Side-chain swaps in a minibinder against FlgN

A lone tryptophan stands out among the leucines, alanines and scattered polar residues of this largely helical site on the flagellar protein FlgN from Agromyces tardus. The binder set against it was a 76-residue minibinder with two helices. Every structure and binding outcome described here came from computational prediction, not measurement.

Target sequence: MLPGAPLDEHAIDLLREQLAALDRLRIGVLDELPALAPPDVIREWRSSAADRCSERIRELNADAHWIGEHLHDAALALRHRIDEVEAQLAERRAAAALAAASVATPPSEGWRWTTG

Starting binder sequence: MSESDADEVVRIFPKFVRRLASAGGPSAASKRLARRMLRVVSLFSETPELLGEPVSPDFREARRELERAARALLAA

Co-folded model of the target and the binder:
Amino acid sequence: MLPGAPLDEHAIDLLREQLAALDRLRIGVLDELPALAPPDVIREWRSSAADRCSERIRELNADAHWIGEHLHDAALALRHRIDEVEAQLAERRAAAALAAASVATPPSEGWRWTTG
Amino acid sequence: MSESDADEVVRIFPKFVRRLASAGGPSAASKRLARRMLRVVSLFSETPELLGEPVSPDFREARRELERAARALLAA
Repeated sequence: MLPGAPLDEHAIDLLREQLAALDRLRIGVLDELPALAPPDVIREWRSSAADRCSERIRELNADAHWIGEHLHDAALALRHRIDEVEAQLAERRAAAALAAASVATPPSEGWRWTTG
Repeated sequence: MSESDADEVVRIFPKFVRRLASAGGPSAASKRLARRMLRVVSLFSETPELLGEPVSPDFREARRELERAARALLAA
């Protein structure tokens, strides 16, 4: 629904690139981040430094979960947008095919007996 | 994607990268996440008309903050 921007195969490719980027980020945030801060090392010793480190790791994991949920929602919205653009493109292709058939076989009625 | 979803997610990205650098340091995994976040924001900036909404001033500010935080992490 962007004013002035034509919808075409290139627009669909760009939207799919965005979806892939969102999915790669979501996977990284949810699946790869926990390996960065192994909890076993912190559990082995007790100190105020270890407590502050544990708190920062918990905050990071909470942020990662929040981001992952919102990336999932954004990906769903983007998939719906891609479906919309694909449907609009298909409709335009059908209209263009119909117009091309009309040029090849021009309408013969209407102008001949229109007495105006 | 609604303006609320995009703006909300992107606003947290700079804060997340700064926390990632503080807690995890400059690891290959943390750098990959920062690059992926930059890619997402770059694509949103290049095609806002395809998403159905213009890029807001808050989005531009969050992008600038993200680029600064990510550059620092990637350089470390």

In the starting model, the binder's first helix laid I12 against that tryptophan, target W66, and F16 against target L60, D63, A64 and I67. The second helix ran along the target from L36 to A11. Each variant was built on, and compared with, the best design so far, called the incumbent. All swaps were in the binder.

(1) With V9I+F16Y+E49R, the incumbent was predicted to remain the better binder. In the first helix, I9 settled against target H70, which valine had only grazed, while Y16 kept target L60, D63 and I67 but lost A64. R49, in the second helix, just reached target A5. The contacts did not single out a culprit, and all three swaps were dropped.

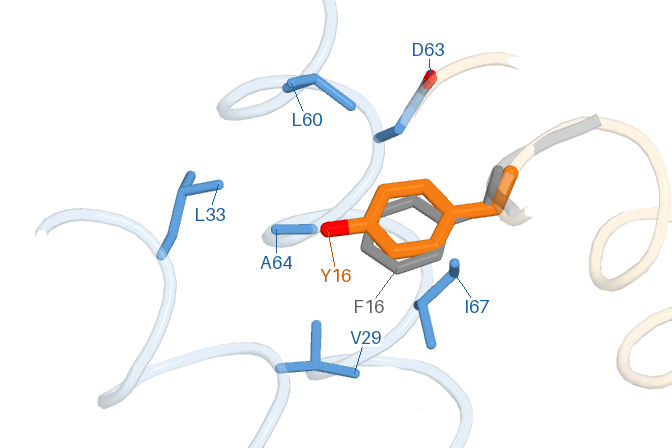
Close-up of F16Y among target L60, D63, A64 and I67, with the old side chain gray, the new one orange and target residues blue. Only one of the repeated predictions is pictured each time, with dashes for its possible hydrogen bonds; the description keeps to bonds found in a majority of the models.

(2) With L43G installed, the design was a superior binder in the prediction. The second-helix leucine had rested on target E17 and Q18, whereas glycine only brushed Q18. Binder R39 also came near the like-charged target R24. Leucine may have been a poor partner for those polar side chains, or its removal may have let the helix sit closer. This variant became the incumbent.

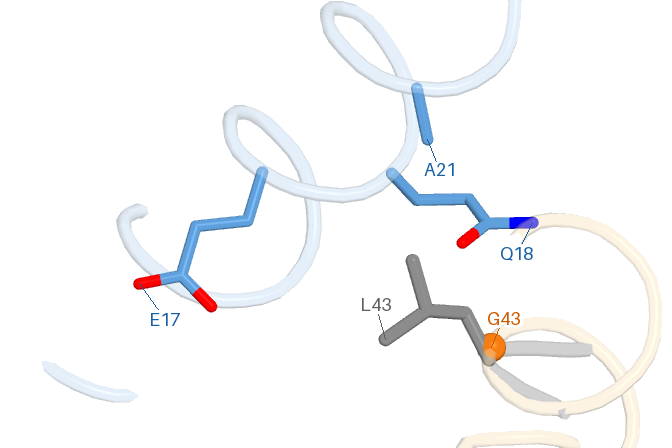
Close-up of L43G beside target E17, Q18 and A21.

(3) R36Q preserved predicted target binding. In the second helix, arginine had lain across target R24 and L25 and hydrogen-bonded to the R24 backbone. Glutamine kept only L25, and binder R39 no longer approached R24. Either the hydrogen bond mattered little or reduced repulsion offset its loss. The incumbent stayed.

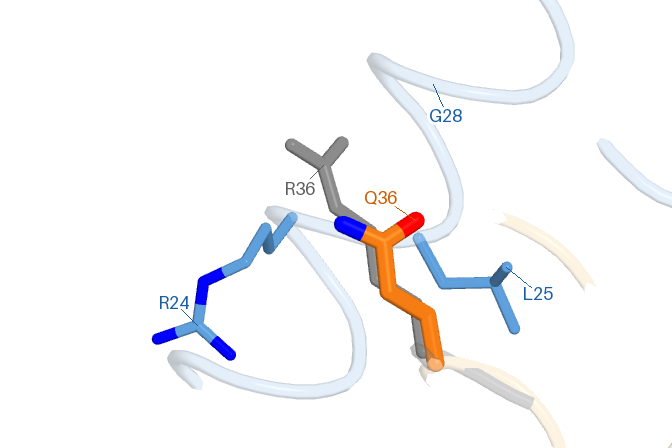
Close-up of R36Q near target R24, L25 and G28.

(4) Binding-wise, the L33K variant was predicted to be severely impaired. This second-helix leucine had covered target G28 and V29, and with lysine the binder could not be placed reliably on the target. A glycine next to a valine offers a shallow nonpolar surface, where burying a charge was probably costly. Leucine was retained.

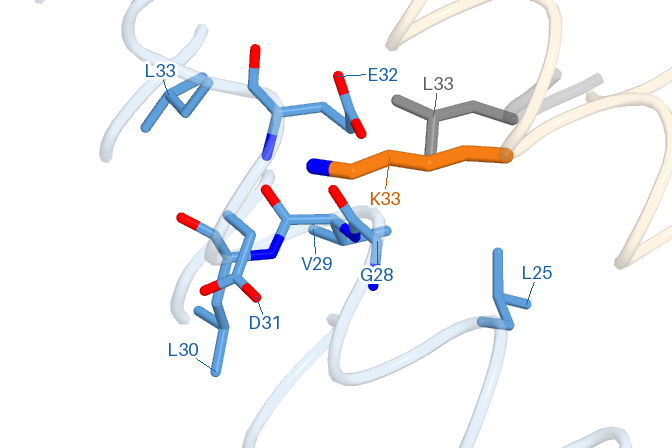
Close-up of L33K, laid onto the incumbent's pose, near target L25, G28, V29 and E32.

(5) S30L+L33N+L50F left the incumbent as the better predicted binder. All three swaps lay in the second helix. Binder L30 and N33 both reached target L33, and N33 hydrogen-bonded to target E32 but gave up V29. F50 held target A11 and L15 but lost L14, and binder R36 lost its backbone hydrogen bond to target R24. A polar residue at position 33 was a plausible cause, though not an isolated one. The set was discarded.

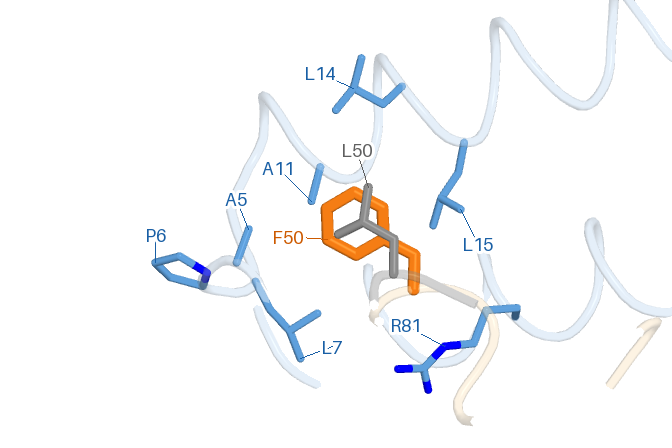
Close-up of L50F near target A11, L14, L15 and R81.

(6) With M37G installed, the model indicated an inferior binder. Methionine had extended from the second helix onto target L25, which glycine scarcely reached, and binder T47 lost target L14. Stripping a side chain from this hydrophobic surface probably left a gap, and glycine may also have loosened the helix. Methionine stayed.

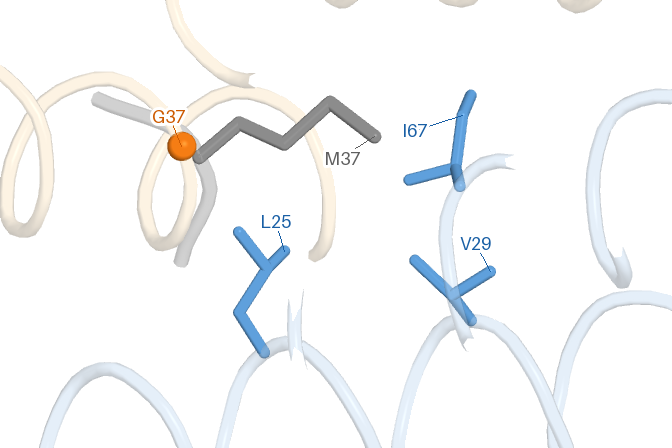
Close-up of M37G with target L25, V29 and I67.

(7) S42G left computed binding essentially intact. Neither serine nor glycine at this second-helix position made a lasting contact with the target. Binder T47 again lost target L14, this time without penalty, suggesting that this contact did not explain the cost of M37G. The swap was not kept.

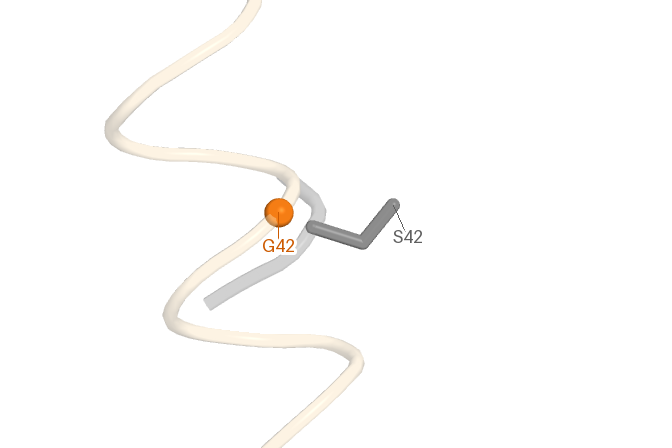
Close-up of S42G, with no target residue near enough to be drawn.

(8) Predicted binding of the S22E variant was about unchanged. Serine, in the first helix, had only skimmed target R56, and glutamate did the same. Although the charges were complementary, no salt bridge appeared, and the incumbent stood.

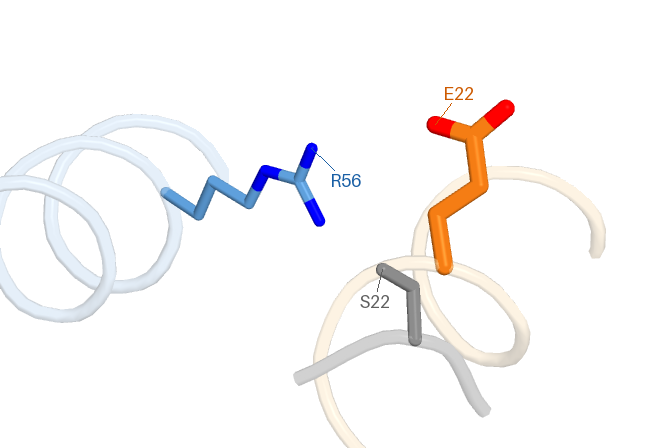
Close-up of S22E beside target R56.

(9) With D5Q, the incumbent was matched in predicted binding. Both side chains, early in the first helix, made only glancing contact with target D73, A74 and A77, and binder T47 lost target L14. Removing a negative charge near D73 brought no evident benefit, perhaps because the position lay at the rim of the interface. The swap was set aside.

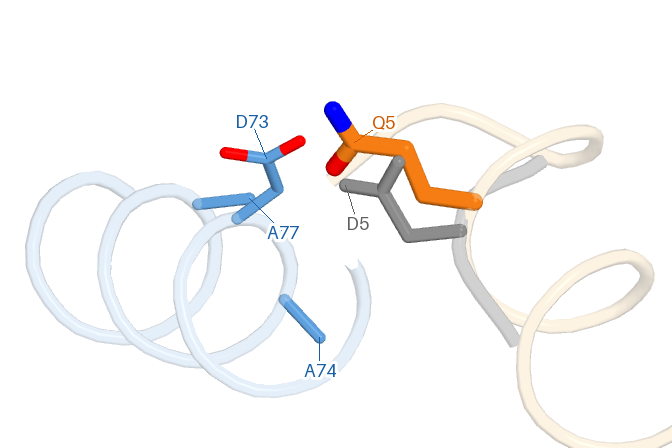
Close-up of D5Q near target D73, A74 and A77.

(10) With M1L installed, the design was modelled as an equivalent binder. At the binder's N-terminal loop, methionine had touched target A77, and leucine covered A74 as well. Binder F16 also picked up target V29. Either nonpolar side chain seemed adequate for these alanines, and methionine remained.

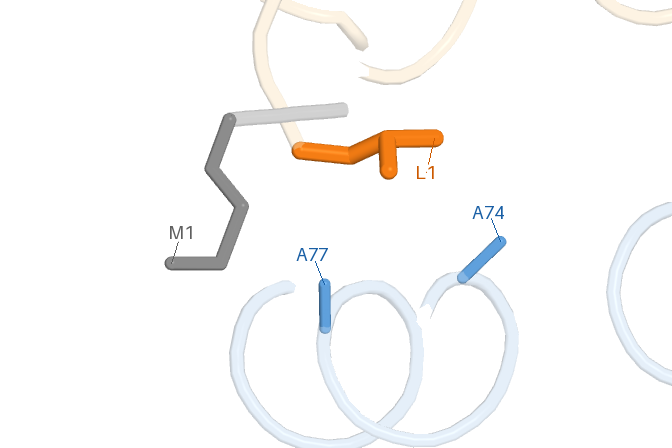
Close-up of M1L against target A74 and A77.

(11) D5T maintained predicted binding. Threonine sat against target A74, replacing the aspartate's loose approach to D73, A74 and A77. Its methyl group was a reasonable partner for alanine, but so small a patch apparently added little. The incumbent was kept.

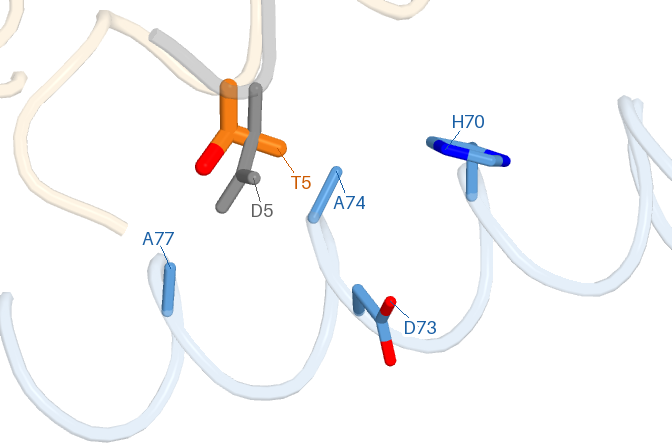
Close-up of D5T near target H70, D73, A74 and A77.

(12) For E8K+L33R+R39Q, predicted binding was greatly impaired. No dependable pose emerged, so the new contacts could not be read. In the incumbent, first-helix E8 had grazed target W66 and H70, L33 had covered target G28 and V29, and R39 had lain on target A21 and hydrogen-bonded to Q18. Given variant 4, the charge at position 33 was the likeliest cause, although the other swaps may have contributed. None was adopted.

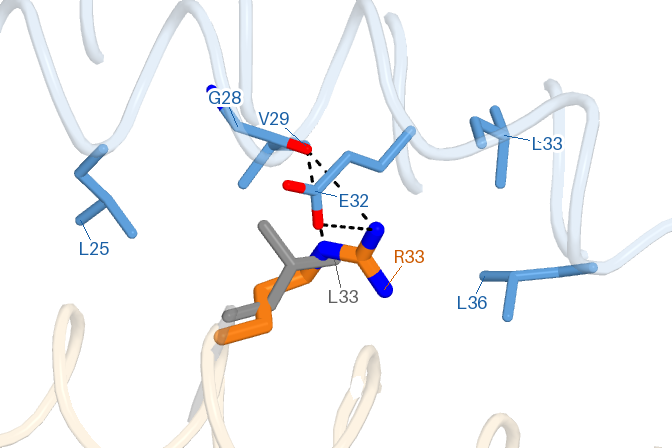
Close-up of L33R near target L25, G28, V29 and E32.

(13) The S30T variant was predicted to match the incumbent. Near the start of the second helix, threonine's extra methyl group turned a faint touch on target L36 into proper packing, and binder F16 gained target V29. These additions were evidently too minor to matter, and serine stayed.

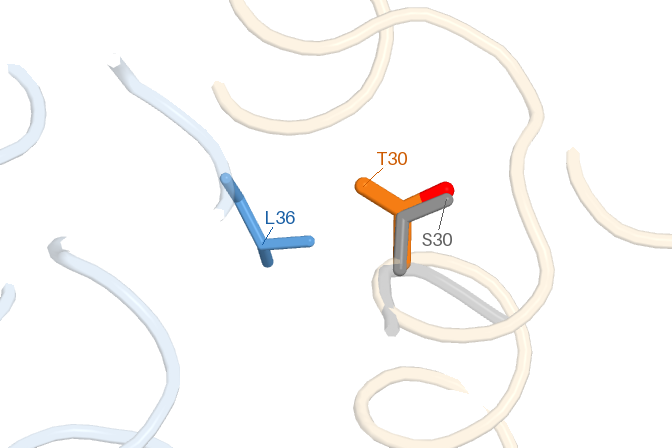
Close-up of S30T beside target L36.

(14) With D5F+V9N+G43V installed, the design was computed to be a far inferior binder. It had no reliable placement on the target. Previously, binder D5 had skimmed target D73, A74 and A77, V9 had rested on H70, and G43 had just touched Q18. Asparagine may have spoiled nonpolar packing at position 9, or the branched valine may have crowded Q18, but their effects could not be separated. All three swaps were rejected.

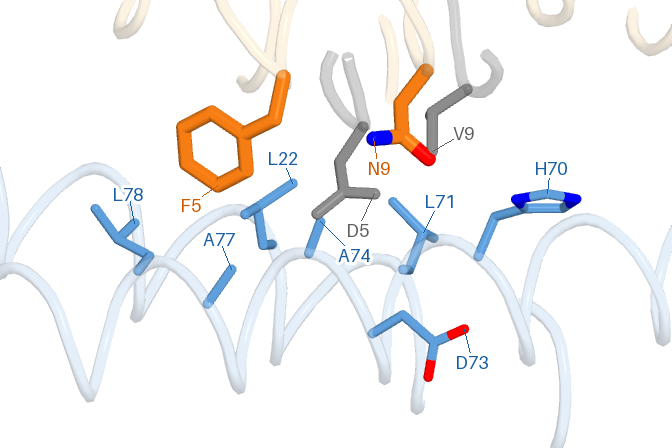
Close-up of D5F and V9N near target H70, L71, D73, A74 and A77.

(15) D5Y+R32K+M37F preserved binding in the prediction. Y5 lay on target A74 and A77, K32 kept the arginine's salt bridge to target E32, and F37 added target V29 to L25. Binder I12, F13 and F16 also gained target H70, L71 and V29, respectively, yet the broader packing brought no net advantage. Position 37 seemed to accept another large hydrophobic residue, and the tolerated tyrosine made D5F a less likely culprit in variant 14. The incumbent remained.

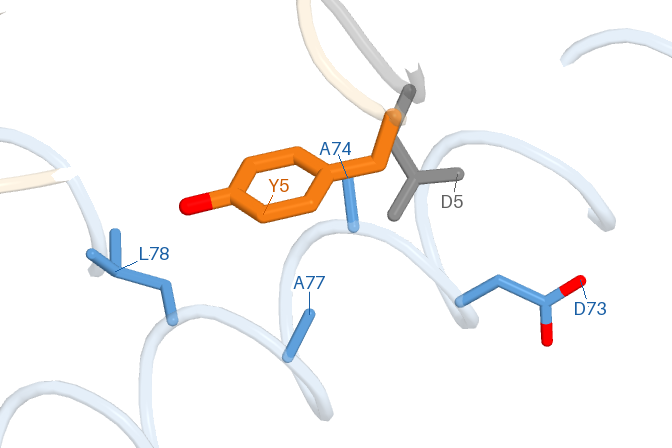
Close-up of D5Y with target D73, A74, A77 and L78.

(16) The L50F variant was effectively unchanged in predicted binding. Like leucine, phenylalanine covered target A11, L14 and L15 and kept the backbone hydrogen bond to R81. This nonpolar patch thus had room for a ring, which pointed to the swaps at positions 30 and 33 as the likelier trouble in variant 5. L50F was not retained.

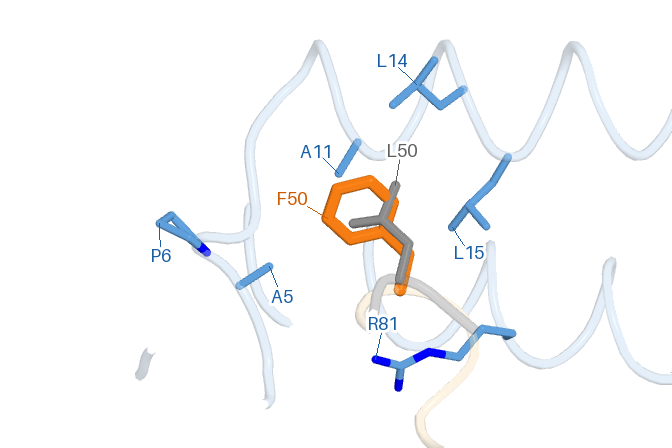
Close-up of L50F against target A11, L14, L15 and R81.

(17) With I12L+P48L+L50I, the incumbent was outperformed as a predicted binder. L12 added target H70 to W66 and I67. I50 kept target L14 and L15 but lost A11 and the backbone bond to R81. Binder L51 now lay against R81, binder T47 shifted from target L14 to L15, and binder M1 reached target L78. L48 made no stable contact, though replacing proline may have reshaped that part of the second helix. No single swap could be credited, and all three were carried forward.

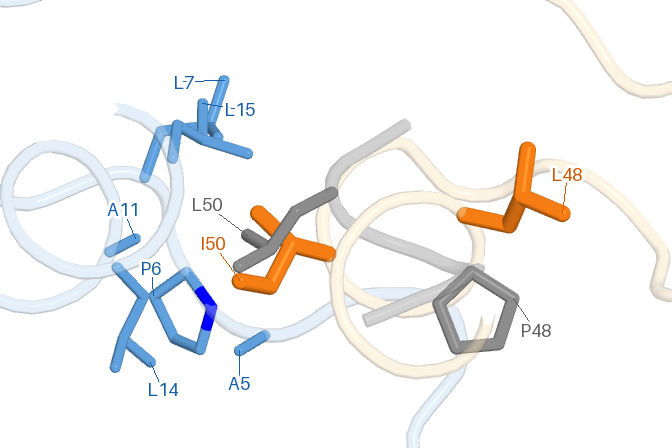
Close-up of L50I and P48L near target A11, L14 and L15.

(18) With F16Y installed in the new incumbent, the model gave an equivalent binder. Tyrosine kept the phenylalanine's contacts with target L60, D63, A64 and I67, while binder E49 gained target M1 and binder I50 gained target A11. The tolerated hydroxyl suggested that V9I or E49R had hurt variant 1, although the background differed. Phenylalanine was kept.

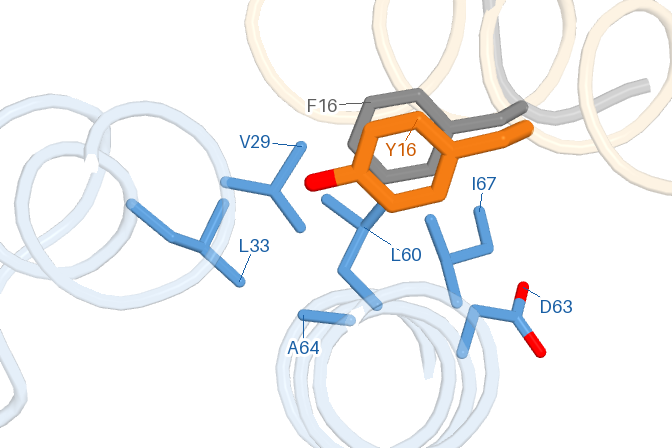
Close-up of F16Y among target L60, D63, A64 and I67.

The best design overall was variant 17, which differed from the start by I12L+L43G+P48L+L50I. It was predicted to bind far better than the starting design, and its interface was modelled with confidence.

Final binder sequence: MSESDADEVVRLFPKFVRRLASAGGPSAASKRLARRMLRVVSGFSETLEILGEPVSPDFREARRELERAARALLAA

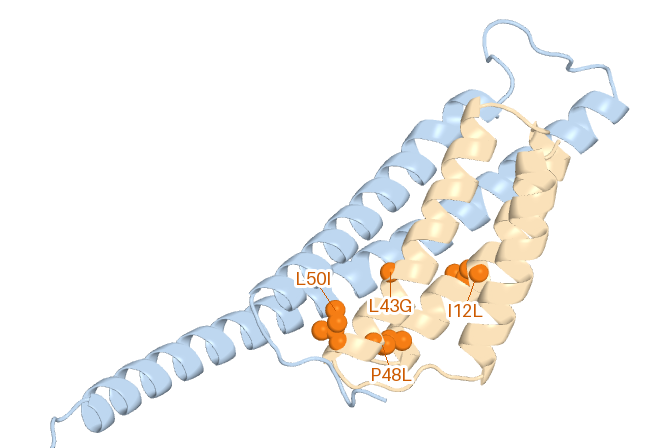
The final complex, with the target pale blue, the binder pale orange and side chains that differ from the start as orange spheres.

Taken together, the predictions favored a mostly nonpolar face spread over both binder helices. The clearest preferences were for leucine at position 33, over target G28 and V29, and a large hydrophobic residue at 37, on target L25. The best model also placed leucine at 12 against target W66, I67 and H70, an aromatic ring at 16 against target L60 and I67, and a hydrophobic residue at 50 on target L14 and L15. Binder F13, L20, V40, F44 and L51 extended this face but were never varied. Opposite target E17 and Q18, glycine was favored over leucine at position 43.

The predictions argued against lysine at position 33 and glycine at 37. Less certainly, because these came in combinations, they disfavored arginine or asparagine at 33, replacing valine at 9 and returning bulk to 43. The single swaps tried at positions 1, 5, 22, 30, 36 and 42 made little difference to predicted binding, even where they added contacts.